# Substitutions in a minibinder against a Kurthia PilZ domain protein

An arginine on a lysine- and arginine-rich helix marked the binding site on the target, a PilZ domain protein from Kurthia. A 78-residue minibinder laid its second and third helices against this helix and a neighbouring loop. All structures and binding changes described here were predicted, and none was measured.

Target sequence: MEYKRSESFRHILIKPVDVQYSCNVDQQVALTRTGKMLDISPSGMSLLVTKQLTDEEKEYPLLLSFCLYKQTIESQGAIRWERFHPEGYQYGIEMVESTQLENIIVSELKQRRRQEVLDAKKGTF

Starting binder sequence: SPLLEKIARERKEVMEEIDKADLPEDDKELARRFADLSVEDILRFMRENPGASLEEYLAKIDENINQAYSWLQLFKMN

This is the structural model for those sequences.
């Protein structure tokens, strides 16, 4: 019997979350773009974008802004991997370690999940 | 059907883990409801995609069961 356990698995989002991101190359911040968060954990996310990041952009942390439930969350993350995706490019991002950020993410995810269950009573799951 | 038996076993295992968790009963009830919704989504996928391969069905089962476990892990976090 196979048991599924994962403290490292990211929470897959039922509805993608829009993420505002920008690249901070050499202390110059590029224009903000929008991507889609496909999954998230307290310490990271995967982000789907339409325009491939350059090698230089990949070497610097991304500035990230997103909302999981009601609070706008601002963070930085380092790109750890890149994967081709039918709709563009998917990036694995490790966010800068912060207990306060992780606690906010967990709290917002709990509330989001509760709301998703409530919405599913209407057959929208 | 072997797939339906697998889905029933996976659901039962998730429900057992939820029951054992040191969580308030309200949080356990939400986890159980999400697990049931995750299973219903598997069944809907199978109905809507009768031409899908066995591998595609197994991947969908694994994905949705892992989502149910991720709910449990989320509620264990402070």
């Amino acid at each position: 019997m196979e048991y599924k356990r994962s403290e490292s698995f990211r929470h897959i989002l039922i509805k993608p979350v829009d993420v505002q991101y920008s690249c901070n190359v050499d202390q110059q911040v590029a224009l903000t773009r929008t991507g889609k968060m496909l999954d998230i954990s307290p310490s990271g996310m995967s982000l789907l974008v339409t325009k491939q990041l350059t090698d230089e952009e990949k070497e610097y942390p991304l500035l990230l802004s997103f909302c999981l439930y009601k609070q706008t969350i601002e963070s930085q993350g380092a790109i750890r991997w890149e994967r081709f995706h039918p709709e563009g490019y998917q990036y694995g991002i490790e966010m800068v370690e912060s207990t306060q950020l992780e606690n906010i993410i967990v709290s917002e995810l709990k509330q989001r999940r509760r709301q998703e269950v409530l919405d599913a009573k209407k057959g929208t799951f | 059907s072997p797939l339906l038996e697998k889905i029933a076993r996976e659901r039962k295992e998730v429900m057992e883990e939820i029951d054992k968790a040191d969580l308030p009963e309200d949080d356990k009830e939400l986890a159980r409801r999400f697990a049931d919704l995750s299973v219903e989504d598997i069944l809907r996928f199978m109905r809507e995609n009768p031409g899908a391969s066995l591998e595609e069905y197994l991947a969908k089962i694994d994905e949705n069961i892992n989502q149910a476990y991720s709910w449990l892990q989320l509620f264990k976090m402070n």

Each variant was made from, and compared with, the best design so far, termed the parent sequence.

## 1. N78L

The binder's terminal Asn78 grazed target Val106 and Lys110. Relative to the parent sequence, N78L weakened the predicted interaction. The variant could not be placed reliably on the target, leaving the cause unclear.

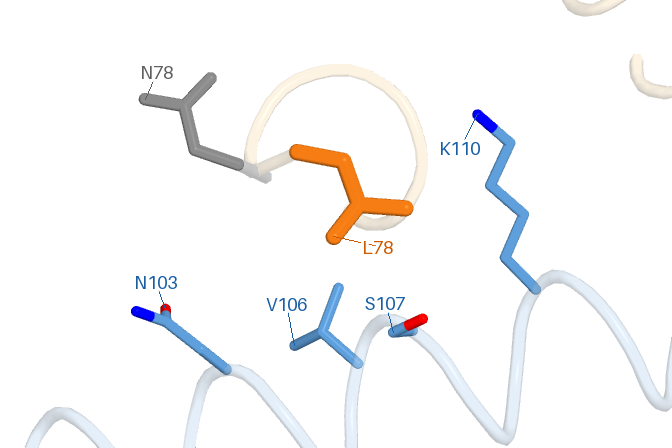
N78L near target Val106 and Lys110, with the old side chain gray, the new one orange and target residues blue. In every panel, a dashed line is a polar contact in that particular model; the description keeps to bonds found in a majority of the models.

## 2. D62G

Asp62, in binder helix 3, had no stable target contact. After D62G, modelled binding moved downward. No dependable pose emerged; glycine may have destabilized the helix.

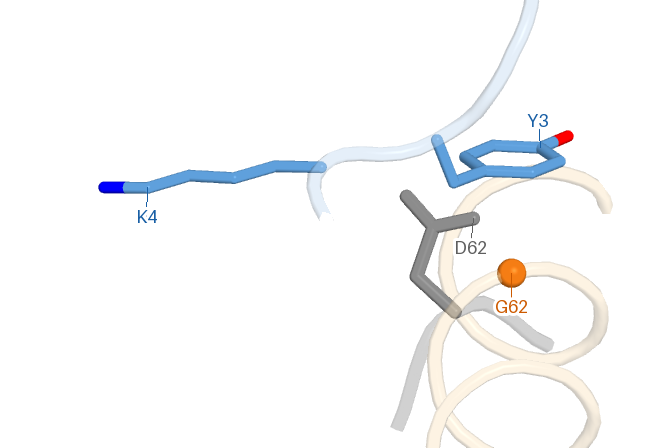
D62G with target Tyr3 and Lys4.

## 3. Q67I

Gln67, in binder helix 3, rested against target Ile12. Q67I was a loss for predicted binding. Its pose was uncertain, but isoleucine cannot offer the side-chain hydrogen bonds that glutamine might make to the target loop.

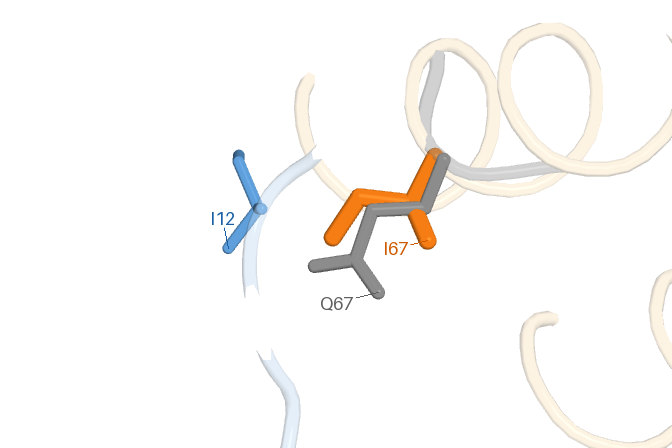
Q67I superimposed on the parent pose, beside target Ile12.

## 4. D41I + S70N

Asp41, in binder helix 2, lacked a steady partner, while Ser70, in helix 3, hydrogen-bonded to target His11. D41I + S70N strengthened the predicted interaction, and both were carried forward. Asn70 bonded to the backbone of target Arg10, whereas Ile41 made no consistent contact. Neither substitution was tested alone, so neither could be credited.

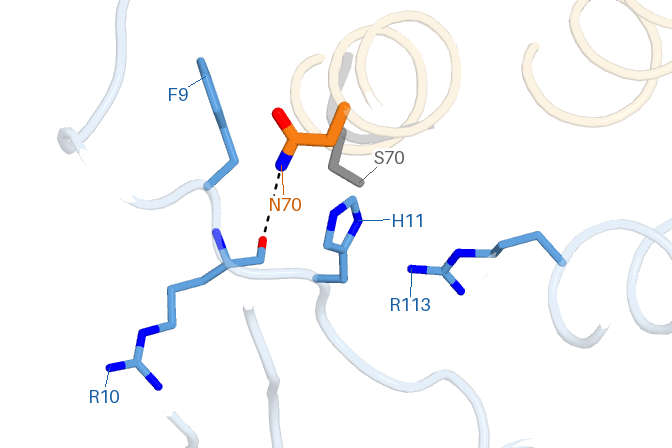
S70N with target Phe9, Arg10, His11 and Arg113.

## 5. L30A

Leu30, in binder helix 2, lay against target Arg114. Computed binding fell after L30A. Alanine only brushed target Val117, and contacts shifted elsewhere, with binder Phe34 losing target Val117 and binder Gln67 its hydrogen bond to target Arg113. Leucine's bulk probably helped seat the helix.

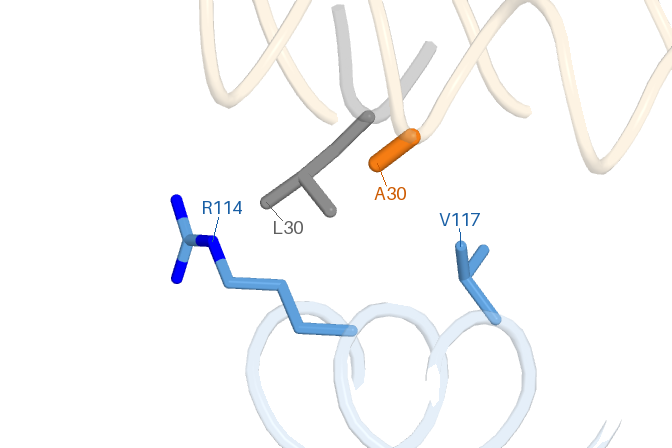
L30A with target Arg114 and Val117.

## 6. D62A + M77I

Binder Asp62 had no regular partner; Met77, in the binder's terminal loop, touched target Val106 and made a backbone hydrogen bond with target Lys110. D62A + M77I was a large loss for predicted binding. No reliable pose resulted. Branched isoleucine may have fitted worse than flexible methionine, but the two substitutions were not separated.

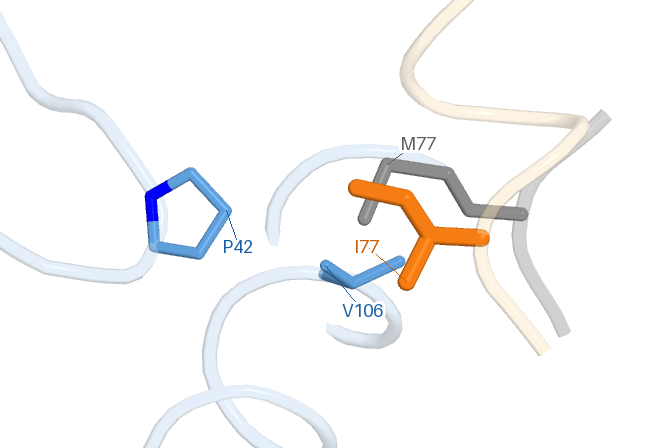
M77I with target Pro42 and Val106.

## 7. N66K

Asn66, in binder helix 3, lightly touched target Arg5. N66K made the modelled interaction weaker. Lysine found no partner, and binder Gln67 lost its hydrogen bonds to target Arg113 and the Arg10 backbone, suggesting an indirect cost.

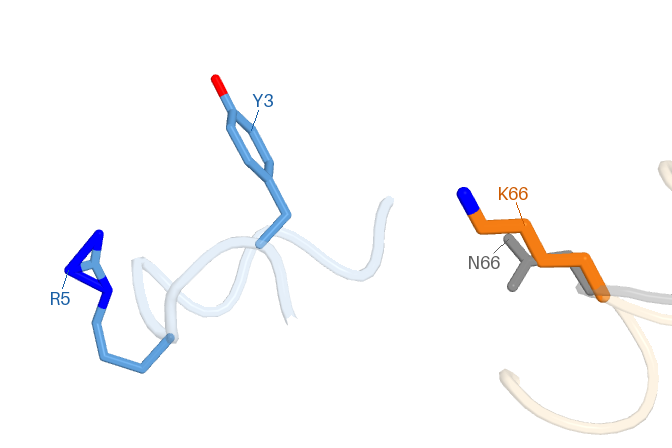
N66K with target Tyr3 and Arg5.

## 8. R33M

Arg33, in binder helix 2, contacted target Val117 and sat near the like charge of target Lys121. After R33M, predicted binding moved neither up nor down appreciably, and the parent sequence was kept. Methionine packed against both residues. Relief from repulsion apparently mattered little here.

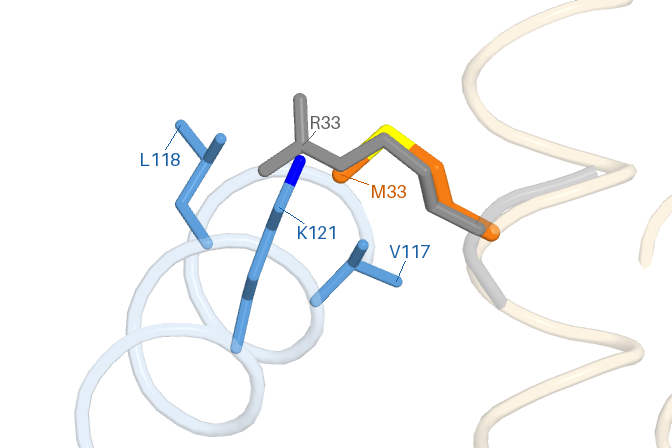
R33M with target Val117, Leu118 and Lys121.

## 9. L37K

Leu37, in binder helix 2, nestled against target Ala120 and Phe125. L37K was a large loss for computed binding. The complex could not be modelled confidently, plausibly because a charged side chain is costly to bury against nonpolar partners.

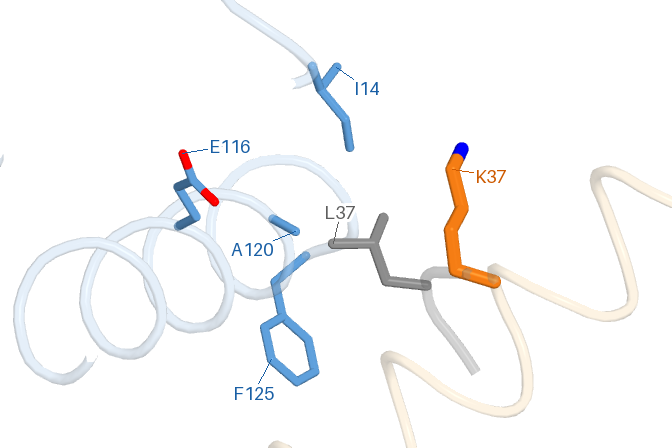
L37K with target Ile14, Glu116, Ala120 and Phe125.

## 10. F75D

Phe75, in binder helix 3, leaned on target Lys110 and Arg114. F75D made the predicted interaction much weaker. No trustworthy pose was obtained. Although aspartate complements both charges, these residues probably served as a packing surface through their long aliphatic stems.

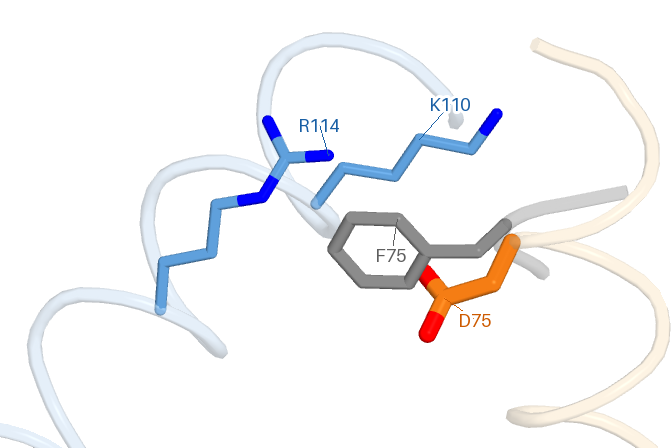
F75D with target Lys110 and Arg114.

## 11. R33L + F75Y

Binder Arg33 touched target Val117, and binder Phe75 spanned target Lys110 and Arg114. Modelled binding declined after R33L + F75Y. Leucine kept the Val117 contact, but tyrosine met only Lys110, and binder Gln67 lost its bond to target Arg113. Reduced ring packing may have contributed, though this pair could not assign the cause.

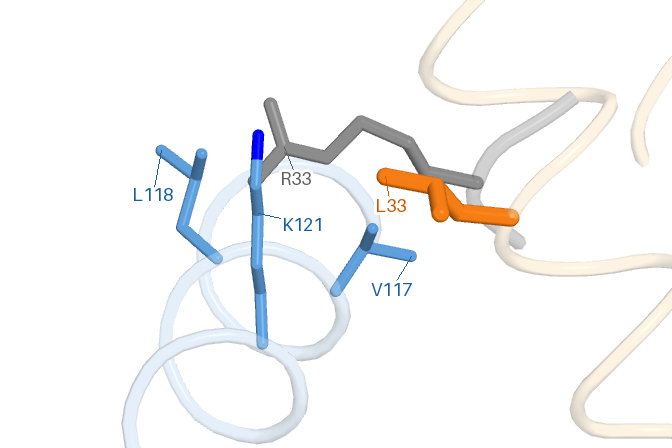
R33L with target Val117, Leu118 and Lys121.

## 12. N70A

Binder Asn70 hydrogen-bonded to the backbone of target Arg10. N70A was a gain for predicted binding and entered the parent sequence. Alanine just reached target His11, against which binder Gln67 now also packed. A small, helix-favoring residue may have been worth more than the hydrogen bond.

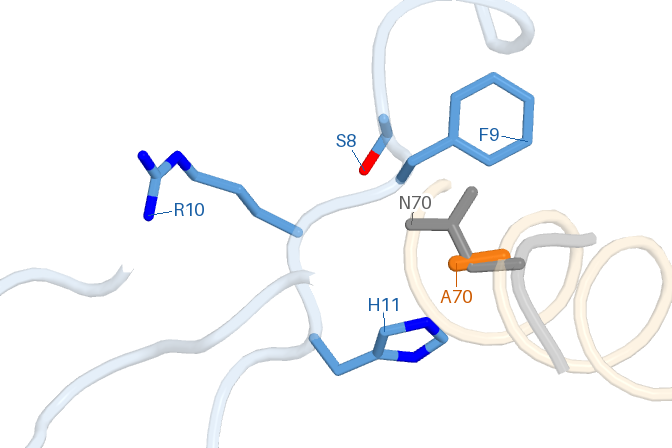
N70A with target Ser8, Phe9, Arg10 and His11.

## 13. W71F

Trp71, in binder helix 3, covered target Arg113 and Val117. W71F made the computed interaction stronger and was retained. Phenylalanine kept Arg113, while binder Leu37 picked up target Val117 and binder Met77 reached target Pro42. The smaller ring may have eased crowding, but the contacts were mixed: the salt bridge from binder Asp27 to target Arg114 lapsed, as did Phe75 packing there and the Met77 backbone bond to target Lys110.

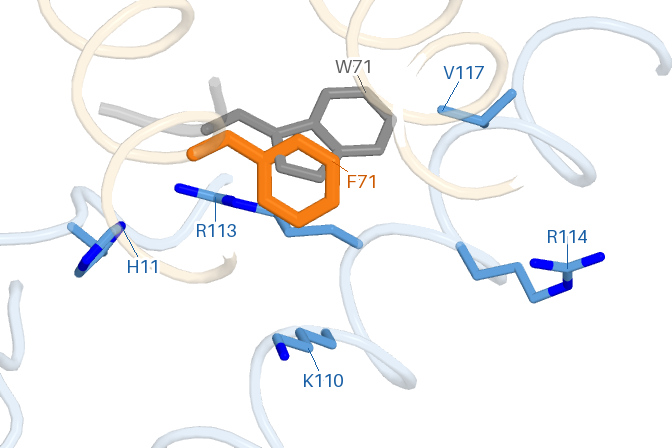
W71F with target His11, Arg113 and Val117.

## 14. E40A

Glu40, in binder helix 2, had no lasting target contact. Predicted binding rose after E40A, which was carried forward. Alanine also lacked a partner, but the binder's Asp27 salt bridge and Met77 backbone bond returned, while its packing on target Phe125 was lost. The benefit was presumably indirect.

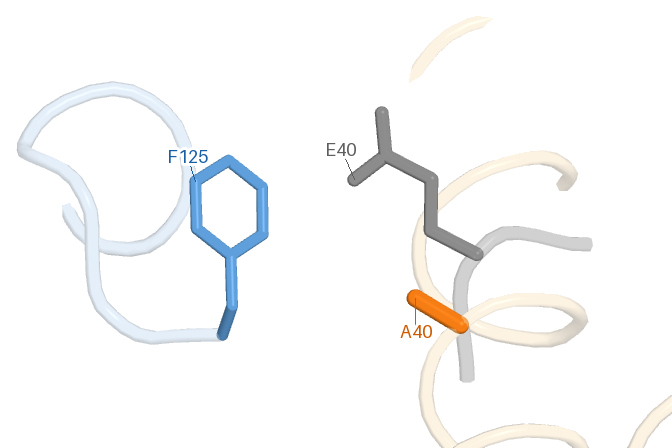
E40A with target Phe125.

## 15. E10W

Glu10, in binder helix 1, did not steadily engage the target. E10W was a large loss for modelled binding. Tryptophan reached target Tyr3, but the binder's Asp27 salt bridge and Met77 backbone bond disappeared. The new contact may have drawn the binder out of position.

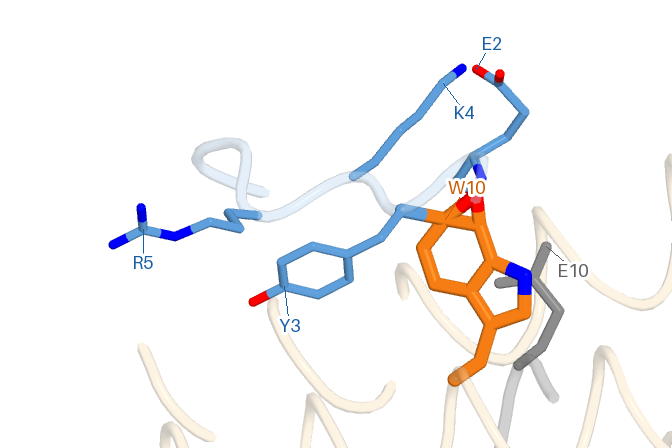
E10W with target Glu2, Tyr3, Lys4 and Arg5.

## 16. N66D

Binder Asn66 skimmed target Arg5. Relative to the parent sequence, N66D weakened the predicted interaction. Aspartate formed no stable contact despite the nearby positive charge. With lysine also unfavorable, neutral asparagine seemed preferred, although the contacts did not show why.

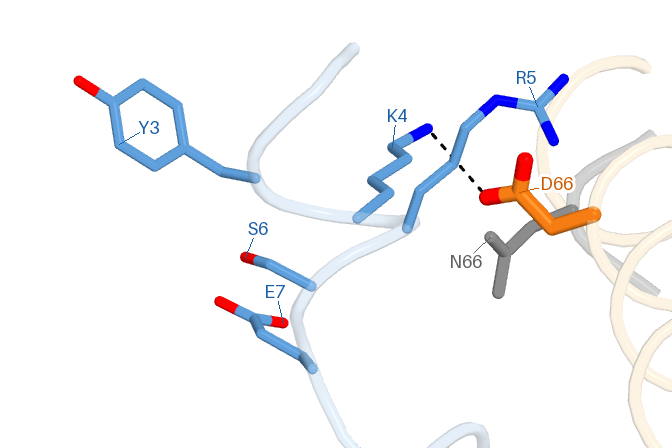
N66D with target Tyr3, Lys4, Arg5 and Glu7.

## 17. F71V

Binder Phe71 sat against target Arg113. Computed binding stayed about level after F71V, and phenylalanine was kept. Valine preserved that contact, and binder Leu37 and Ile41 regained target Phe125. An aromatic ring thus appeared dispensable here.

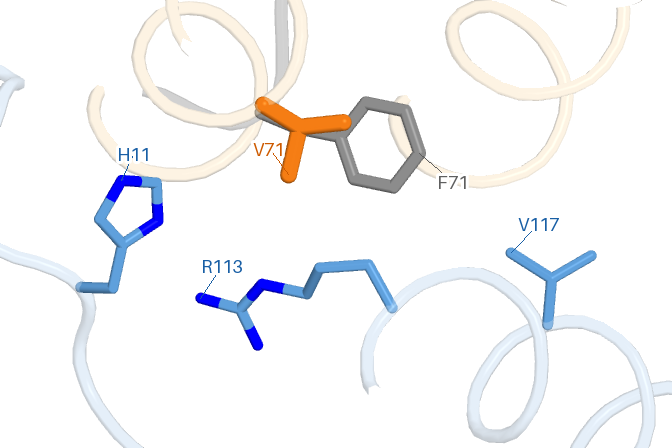
F71V with target His11, Arg113 and Val117.

## 18. F75Y

Binder Phe75 bridged target Lys110 and Arg114. F75Y alone was a loss for predicted binding. Tyrosine again contacted only Lys110, and the binder's Asp27 salt bridge and Met77 backbone bond were lost. The added hydroxyl probably displaced the ring from Arg114.

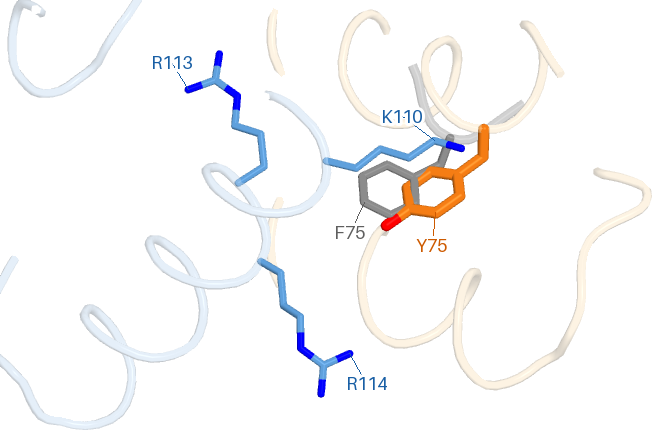
F75Y with target Lys110, Arg113 and Arg114.

## The best design and what the target favored

Variant 14, carrying E40A + D41I + S70A + W71F, ranked highest, with predicted binding far better than that of the start.

Final binder sequence: SPLLEKIARERKEVMEEIDKADLPEDDKELARRFADLSVAIILRFMRENPGASLEEYLAKIDENINQAYAFLQLFKMN

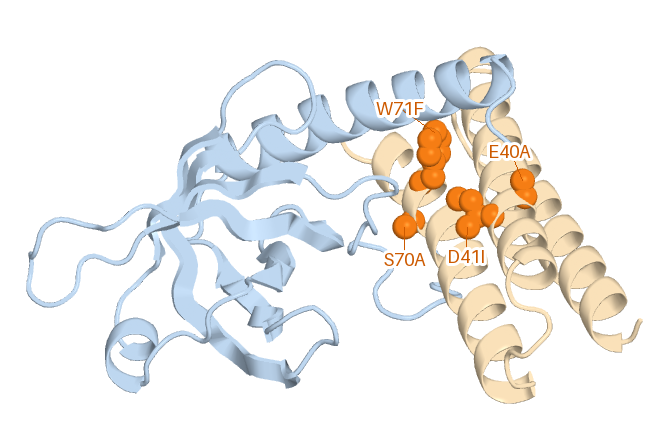
The final complex, with the target pale blue, the binder pale orange and side chains differing from the start as orange spheres.

The predictions favored nonpolar packing along the target helix, despite its positive charge. Binder Leu30, Phe34 and Leu37 covered target Arg113, Arg114, Val117 and Ala120, with binder Asp27 adding a salt bridge to Arg114. Binder Leu74, Phe75 and Met77 extended this surface over target Val106, Leu109 and Lys110. Position 75 did best with phenylalanine, position 71 with phenylalanine or valine, and position 33 accepted arginine or methionine.

At the target loop, the predictions favored binder Gln67, which hydrogen-bonded to the backbone of target Arg10 and Ile12 and also to Arg113, flanked by binder Asn66 and a small Ala70. The best design also had uncharged residues at 40 and 41. Charge at binder positions 37 or 75 and tryptophan at 10 were strongly disfavored, as was D62A + M77I. Smaller predicted penalties argued against alanine at 30, glycine at 62, either charge at 66, isoleucine at 67, tyrosine at 75 and leucine at 78.